Designing a minibinder for a bacterial 3'-5' exonuclease

A leucine on a surface loop sits in the middle of this site on the target, a 3'-5' exonuclease from Alphaproteobacteria. Two aspartates and an arginine follow it along the chain, and a pair of phenylalanines lies nearby.

Target sequence: MGTAPLTIHTFIDDLDEAQFQRYMKSPFLAVDTETMGLDINRDRLCVVQMCDVTGEVSVVQIRNYQAPRLKALMEAPEVEKIFHFARFDLATMKRWLDIEIKPVFCTKIASKLVRTYTGSHGLKDVSQELLGVVMDKQQQSSDWGAEQLTPEQLQYAASDVIHLVEIRARLVEMLAREGRLQLADEIMRFLPTRVALDLLGWNNHDIFSHASI

Starting binder, 75 residues: MKKMSKKLEKELIKYLLELFKEYGYFFDEDNAKFLAEKLFQKFKDEGPDEELKEIIKKKIKKLLDDDELHEFVLS

Structure prediction before any mutation:
Amino acid sequence: MGTAPLTIHTFIDDLDEAQFQRYMKSPFLAVDTETMGLDINRDRLCVVQMCDVTGEVSVVQIRNYQAPRLKALMEAPEVEKIFHFARFDLATMKRWLDIEIKPVFCTKIASKLVRTYTGSHGLKDVSQELLGVVMDKQQQSSDWGAEQLTPEQLQYAASDVIHLVEIRARLVEMLAREGRLQLADEIMRFLPTRVALDLLGWNNHDIFSHASI
Amino acid sequence: MKKMSKKLEKELIKYLLELFKEYGYFFDEDNAKFLAEKLFQKFKDEGPDEELKEIIKKKIKKLLDDDELHEFVLS
């Protein structure tokens, strides 16, 4: 790949005012999170990483769980937040920062709606097919609660967000070609409600099912 | 209301911790316990009790290979 290192801006707890204002002007913001583990109620949110349409990457370590600028940004209607598998990130952001993220675009949901020829909807597979990018999965699970993140952790966190704006654009073109844009939009609008159900204890229930269980 | 035996729980936790090391995951015993319970509840009816350990081991390996772990824990 290129020889120049990716420039990553780091913050503790919240964005500074300059970066907040920059992101508030972007029509799209790629977002990802890292947590202590798998249990959203026990395993705290540790890291929020972002990348805007210009490729400006920020990594925020969360320690005091008060992030008014992140909250304002994540709830801003003029900035669409892009995730790969939004359901998890929305849940951990709501649980730990009391942020109700919207509007949302989930690249994994979009992939499932238009890449019906495959079962491979992970970020690595989508990036390779749509962009020809090979992603390294090192650091996918590391000590994200460490006092200081290593350069390798920072590079991994950045790698999960730097392609999402372009991936979204490709998936939107495919959704449009299949006539599925409105369907996808309605599904994305439901995500915050799905997350509310998840956090209230209905996470392993299909509430629309006629099944007795 | 089928509950996981303590023997099966201990065996699954041990296996999951070994699997985390194999796949490079930084997950602790509490995560292994959490995941073992989720796996048991999801797959407890897929075969007789004496086969459940092996059934669950196959399912979790596939979930890790397919990068589906986070989707699974939310389901």

All structures and binding outcomes here are computational estimates, and none has been measured.

In the starting model, binder helices 2 and 4 and the loop before helix 2 gather around that leucine, target L38. Each mutant is compared with its parent, the best design so far. Residues belong to the binder unless marked as the target's.

1. Q: What do Y to I at position 25 and N to V at position 31 do? A: The mutant ranks about level with the parent, which stays. In the loop, I25 rests against target S141 as Y25 does. On helix 2, N31 hydrogen-bonds to the backbone of target L38, whereas V31 can only pack against that residue. Nonpolar contact and new hydrogen bonds to target N204 may offset the loss.

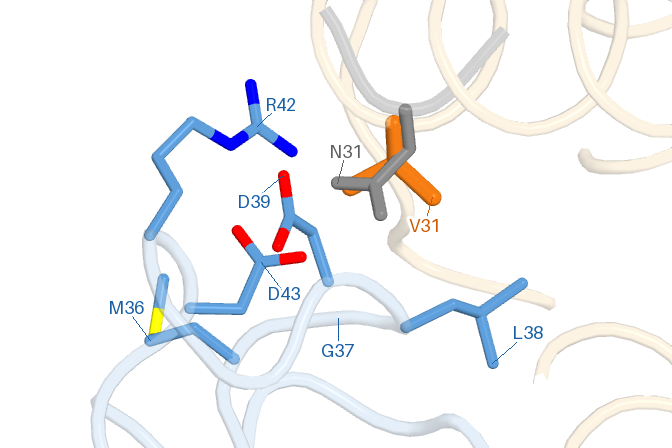
N to V at position 31 near target L38, with the old side chain gray, the new one orange and target residues blue. These views use one predicted model apiece and draw its polar contacts as dashes; the discussion ignores those that don't recur across predictions.

2. Q: How do Y to F at position 25 and F to K at position 27 fare? A: The ranking hardly moves, and neither is kept. F25 only grazes target S141, and K27 gives up the ring's packing on target G37 and L38. N31 gains contacts with target G37 and R42, which may compensate.

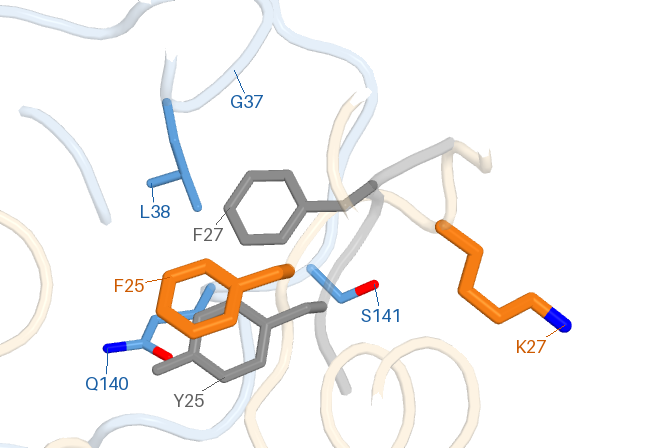
F to K at position 27 and Y to F at position 25, with target G37, L38 and S141.

3. Q: What follows from Y to H at position 25, N to T at position 31, L to Y at position 35 and E to M at position 71? A: The mutant ranks far lower and is dropped. It cannot be placed reliably on the target. In the parent, L35 touches target L38 and E71 forms a salt bridge with target K108, so crowding by tyrosine and loss of the charge are both possible causes.

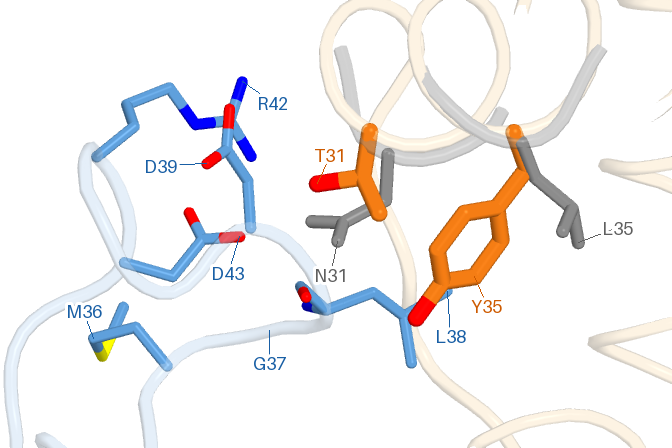
N to T at position 31 and L to Y at position 35, laid onto the parent's pose near target L38 and D39.

4. Q: What about N to M at position 31 and S to T at position 75? A: Predicted stability is essentially unchanged, so the parent stands. Like valine, M31 trades a hydrogen bond for packing on target L38, while the terminal T75 stays at the fringe. The binder shifts, and F26 leaves target S142 and D143 as its neighbors pick up contacts.

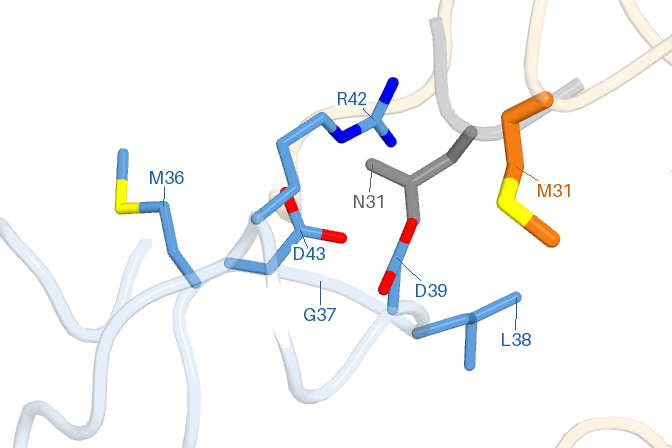
N to M at position 31 beside target G37, L38 and D39.

5. Q: How does the complex respond to D to H at position 28, L to Y at position 35, E to N at position 68 and L to V at position 74? A: The set is predicted to destabilize it greatly and is discarded. No dependable pose emerges. The acids that pair with target R42 and K108 are gone, and L74, which lies against target F85, R87 and F88, is shortened. Y35 appears in a second poor mutant, again with other substitutions.

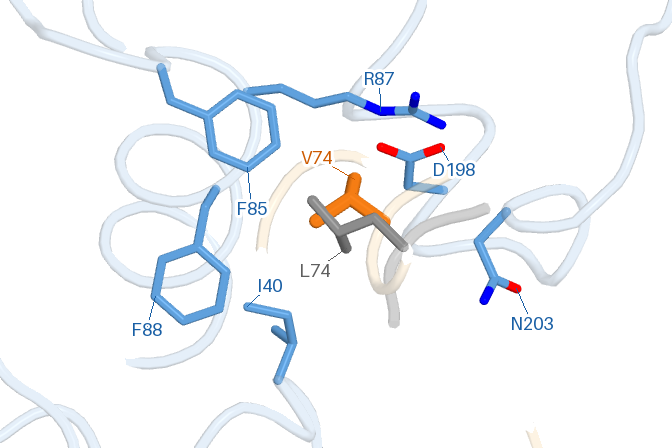
L to V at position 74 among target F85, R87 and F88.

6. Q: What comes of F to I at position 27, D to Q at position 30, N to L at position 31 and S to H at position 75? A: This mutant ranks far worse, and the parent remains. Its placement is too uncertain to read contacts from. Three substitutions alter residues that meet target G37, L38 and R42, perhaps removing too many holds on one loop at once.

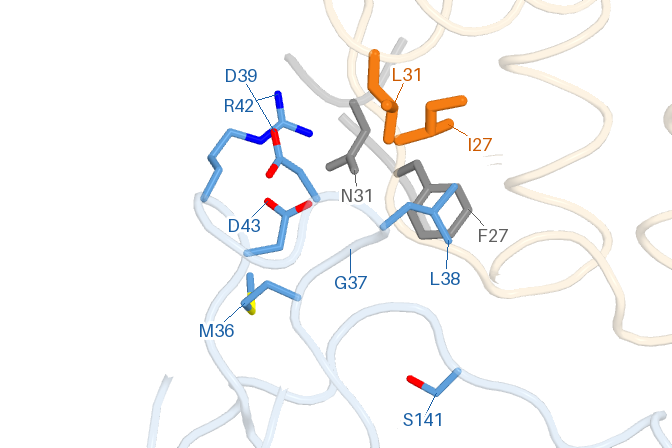
N to L at position 31 and F to I at position 27, facing target G37, L38 and R42.

7. Q: Where do Y to Q at position 25, N to E at position 31, F to N at position 34 and L to I at position 69 leave the design? A: It ranks lower, so none is retained. In a shifted pose, E31 forms a salt bridge with target R42 but sits close to target D39 and D43, which probably repel it. N34 loses the ring's contact with target L38 and D39, while I69 still touches target L38.

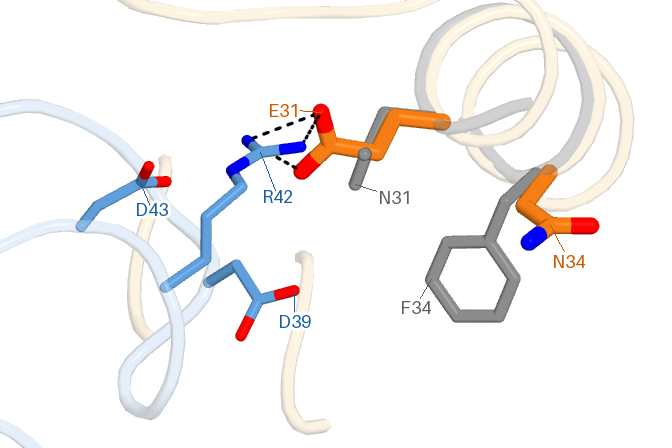
N to E at position 31 and F to N at position 34 near target D39, R42 and D43, with the parent laid onto the new pose.

8. Q: What do D to E at position 30 and F to Y at position 34 do? A: The mutant ranks higher and becomes the parent. On helix 2, E30 still lies against target R42, though without the salt bridge. Y34 keeps a ring on target L38 and D39, and its hydroxyl may suit that partly polar surface. K38 and S75 gain hydrogen bonds to target N204. Neither substitution can be credited alone.

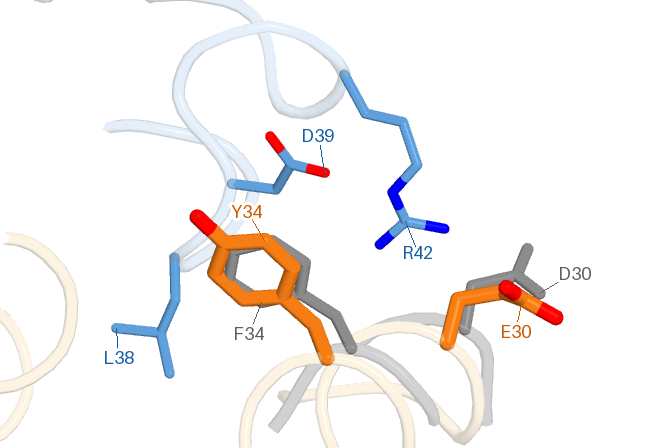
F to Y at position 34 and D to E at position 30, with target L38, D39 and R42.

9. Q: How do G to T at position 24 and L to T at position 74 fare? A: They are predicted to destabilize the complex sharply and are dropped. T74 keeps the backbone hydrogen bond to target R87 and touches target F85 and F88, but no longer packs against the arginine. A small polar side chain probably fills this spot poorly. T24 makes little contact, though replacing glycine may strain its loop.

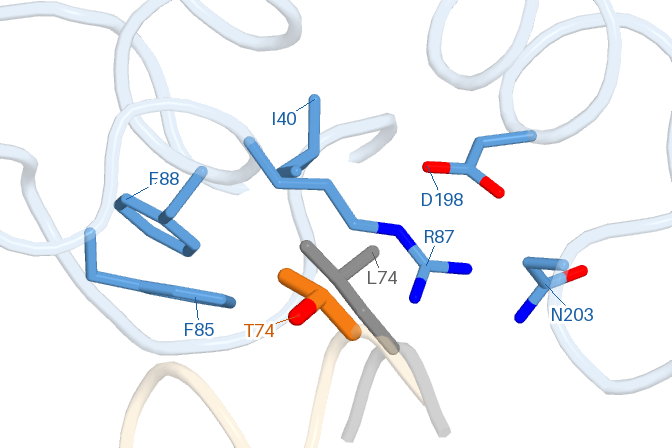
L to T at position 74 beside target F85, R87 and F88.

10. Q: What happens with N to W at position 31 and Y to H at position 34? A: The mutant ranks much lower, leaving the parent in place. W31 spreads across target L38, D39 and R42 in place of the hydrogen bond, and H34 loses tyrosine's packing. The binder shifts, pulling F27 off target G37 and E30 off target R42, possibly to accommodate the bulky tryptophan.

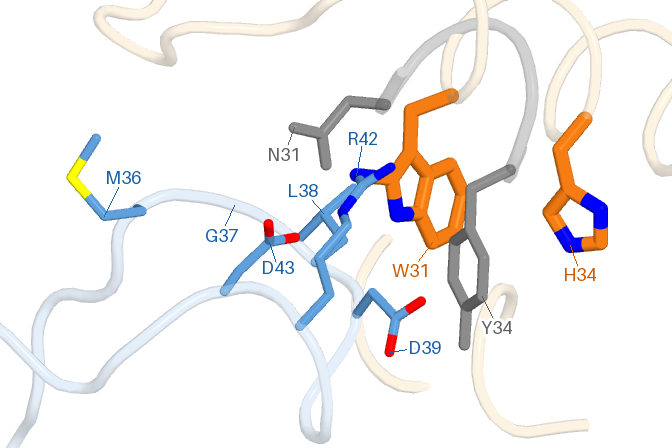
N to W at position 31 and Y to H at position 34, near target L38, D39 and R42.

11. Q: What about Y to M at position 23 with N to E at position 31? A: The pair ranks far worse and is discarded. The binder moves, with position 23 exchanging target Q140 for target S141 and S142. E31 again reaches target R42 while approaching target D39 and D43, suggesting that a salt bridge does not pay for acidic neighbors.

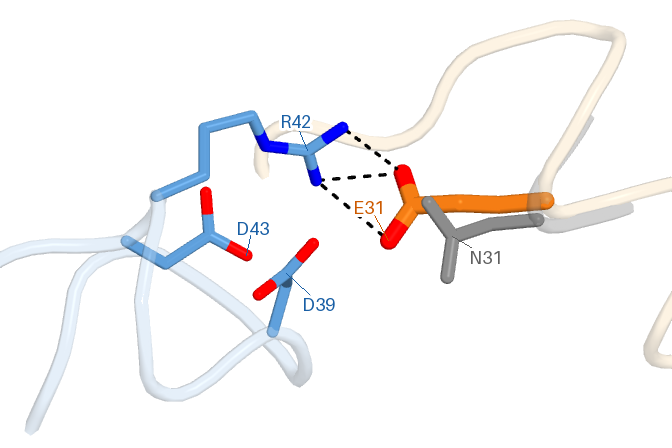
N to E at position 31 near target D39, R42 and D43, with the parent laid onto the new pose.

12. Q: What is the effect of K to Q at position 38 and L to A at position 39? A: Together they are predicted to stabilize the complex, and both carry forward. On helix 2, Q38 preserves lysine's hydrogen bond to target N204, and position 39 has no lasting target contact either way. The benefit may be indirect, since L35, E71 and L74 gain packing on target L38, K108 and I40, respectively.

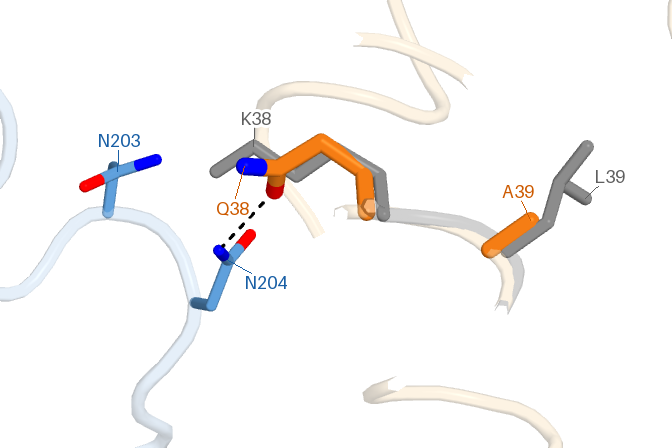
K to Q at position 38 and L to A at position 39, with target N203 and N204.

13. Q: What comes of L to I at position 16, F to Y at position 27, L to A at position 63 and D to E at position 66? A: The mutant ranks better, and all four pass into the parent. Y27 retains the ring's contacts with target G37, L38 and S141. I16 and A63 stay off the target, and E66 just brushes target K137. Q38 adds a hydrogen bond to target N203, and H70 exchanges target L38 for target F85. The contacts do not single out a responsible substitution.

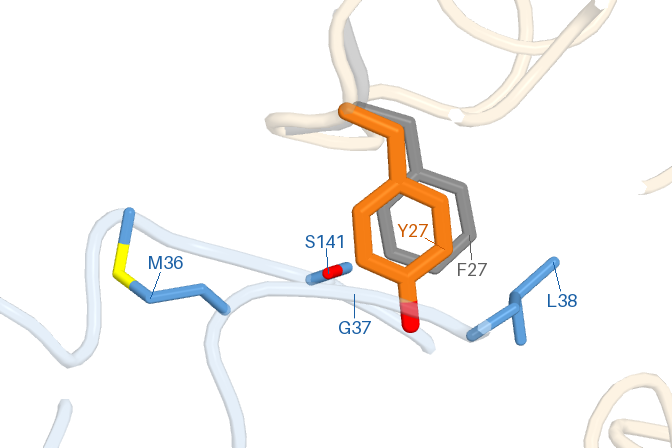
F to Y at position 27 beside target G37, L38 and S141.

14. Q: Where do F to H at position 26, Y to F at position 34, E to Q at position 46 and H to K at position 70 leave the design? A: It ranks about the same, and the parent stays. H26 and F34 preserve their predecessors' contacts, and Q46 is off the interface. On helix 4, K70 still lies against target F85 and F88, probably through its hydrocarbon stem, and adds a hydrogen bond to the backbone of target T33.

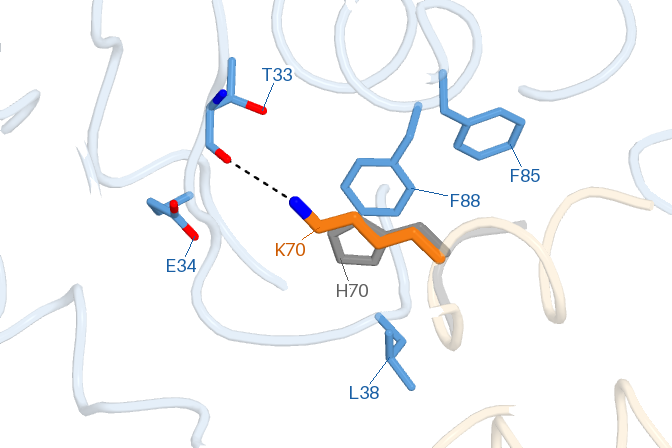
H to K at position 70 near target T33, F85 and F88.

15. Q: What do E to Q at position 9 and F to H at position 26 do? A: Predicted stability holds steady, and neither is adopted. Position 9, on helix 1, makes no regular target contact. Like F26, H26 bonds backbone to backbone with target S141 and rests on target S142 and D143, so either ring seems to serve.

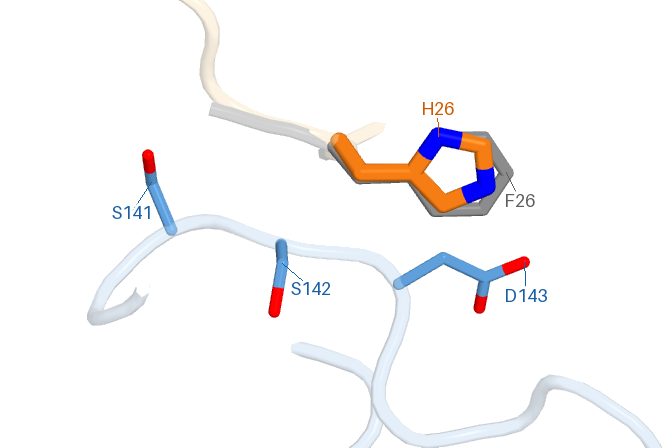
F to H at position 26 alongside target S141, S142 and D143.

16. Q: How do Y to D at position 27 and H to V at position 70 fare? A: The mutant ranks far lower and is dropped. With no trustworthy pose, the cause is uncertain. Aspartate puts a charge where a ring covers target G37 and L38, and valine may be too short for target F85 and F88. Mutant 2 tolerates K27, so losing that ring is not a sufficient explanation.

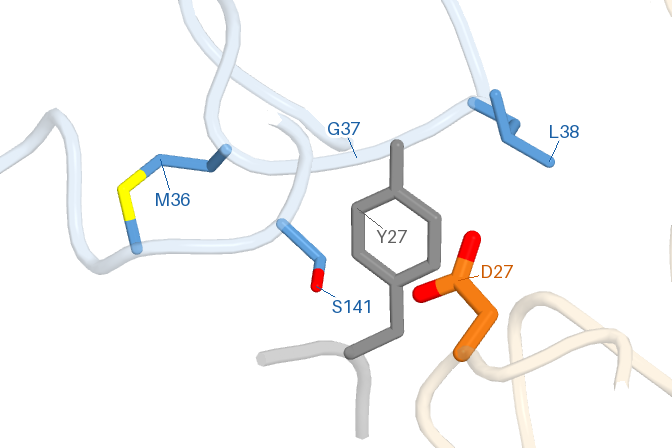
Y to D at position 27 near target G37, L38 and S141.

17. Q: What follows from D to A at position 28, Y to A at position 34, Q to H at position 41 and E to F at position 66? A: They are predicted to destabilize the complex strongly, and none is kept. A28 loses the salt bridge to target R42, and A34 no longer covers target L38 and D39. These losses probably matter more than H41, which still skims target N204, or F66, which now meets target G119.

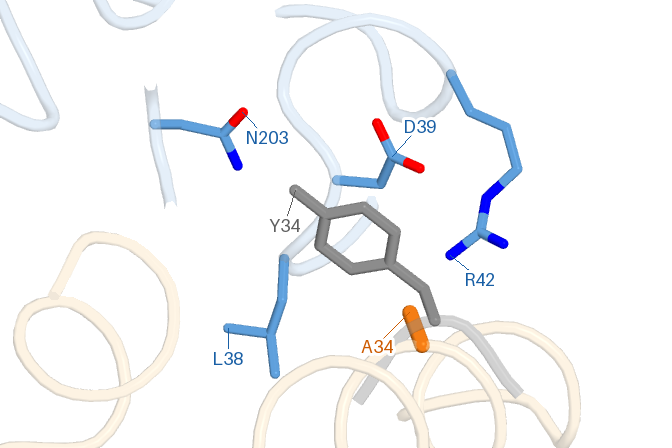
Y to A at position 34, with target L38, D39 and R42.

The best design overall is mutant 13, which combines its own substitutions with those of mutants 8 and 12 and ranks far higher than the start.

Final sequence: MKKMSKKLEKELIKYILELFKEYGYFYDEENAKYLAEQAFQKFKDEGPDEELKEIIKKKIKKALDEDELHEFVLS

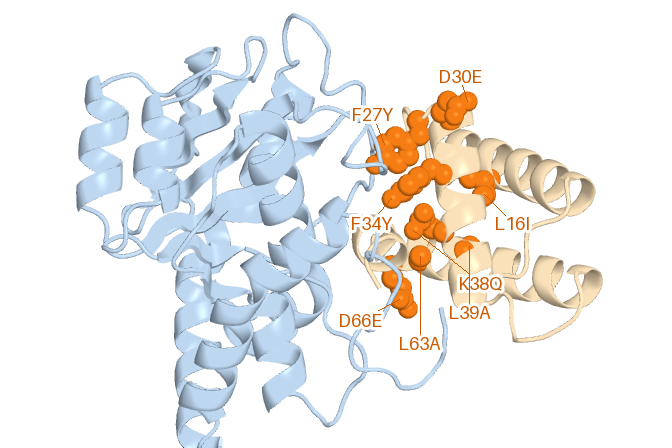
The whole final complex, with the target pale blue, the binder pale orange and side chains that differ from the start as orange spheres.

The predictions favor a binder that surrounds target L38 with rings and nonpolar side chains, here Y27, Y34, L35, L69 and V73. Position 34 accepts tyrosine or phenylalanine. Position 31 suits a neutral side chain of modest size: asparagine bonds to the target backbone, and mutants with valine or methionine hold their rank. Against target F85 and F88, the favored residues are leucine at 74 and histidine or lysine at 70.

Around this center, the favored design pairs D28 with target R42, and E68 and E71 with target K108. Q38 hydrogen-bonds to target N203 and N204, while position 26 offers its backbone to target S141 and a ring to target S142 and D143.

The predictions disfavor glutamate or tryptophan at 31, smaller residues at 34, tyrosine at 35, valine or threonine at 74, D27 combined with V70, and removal of the acids at 28, 68 or 71. Each of these comes with other substitutions, so the best-supported cautions are the recurring ones, notably against putting an acid at 31 or shrinking 34 or 74.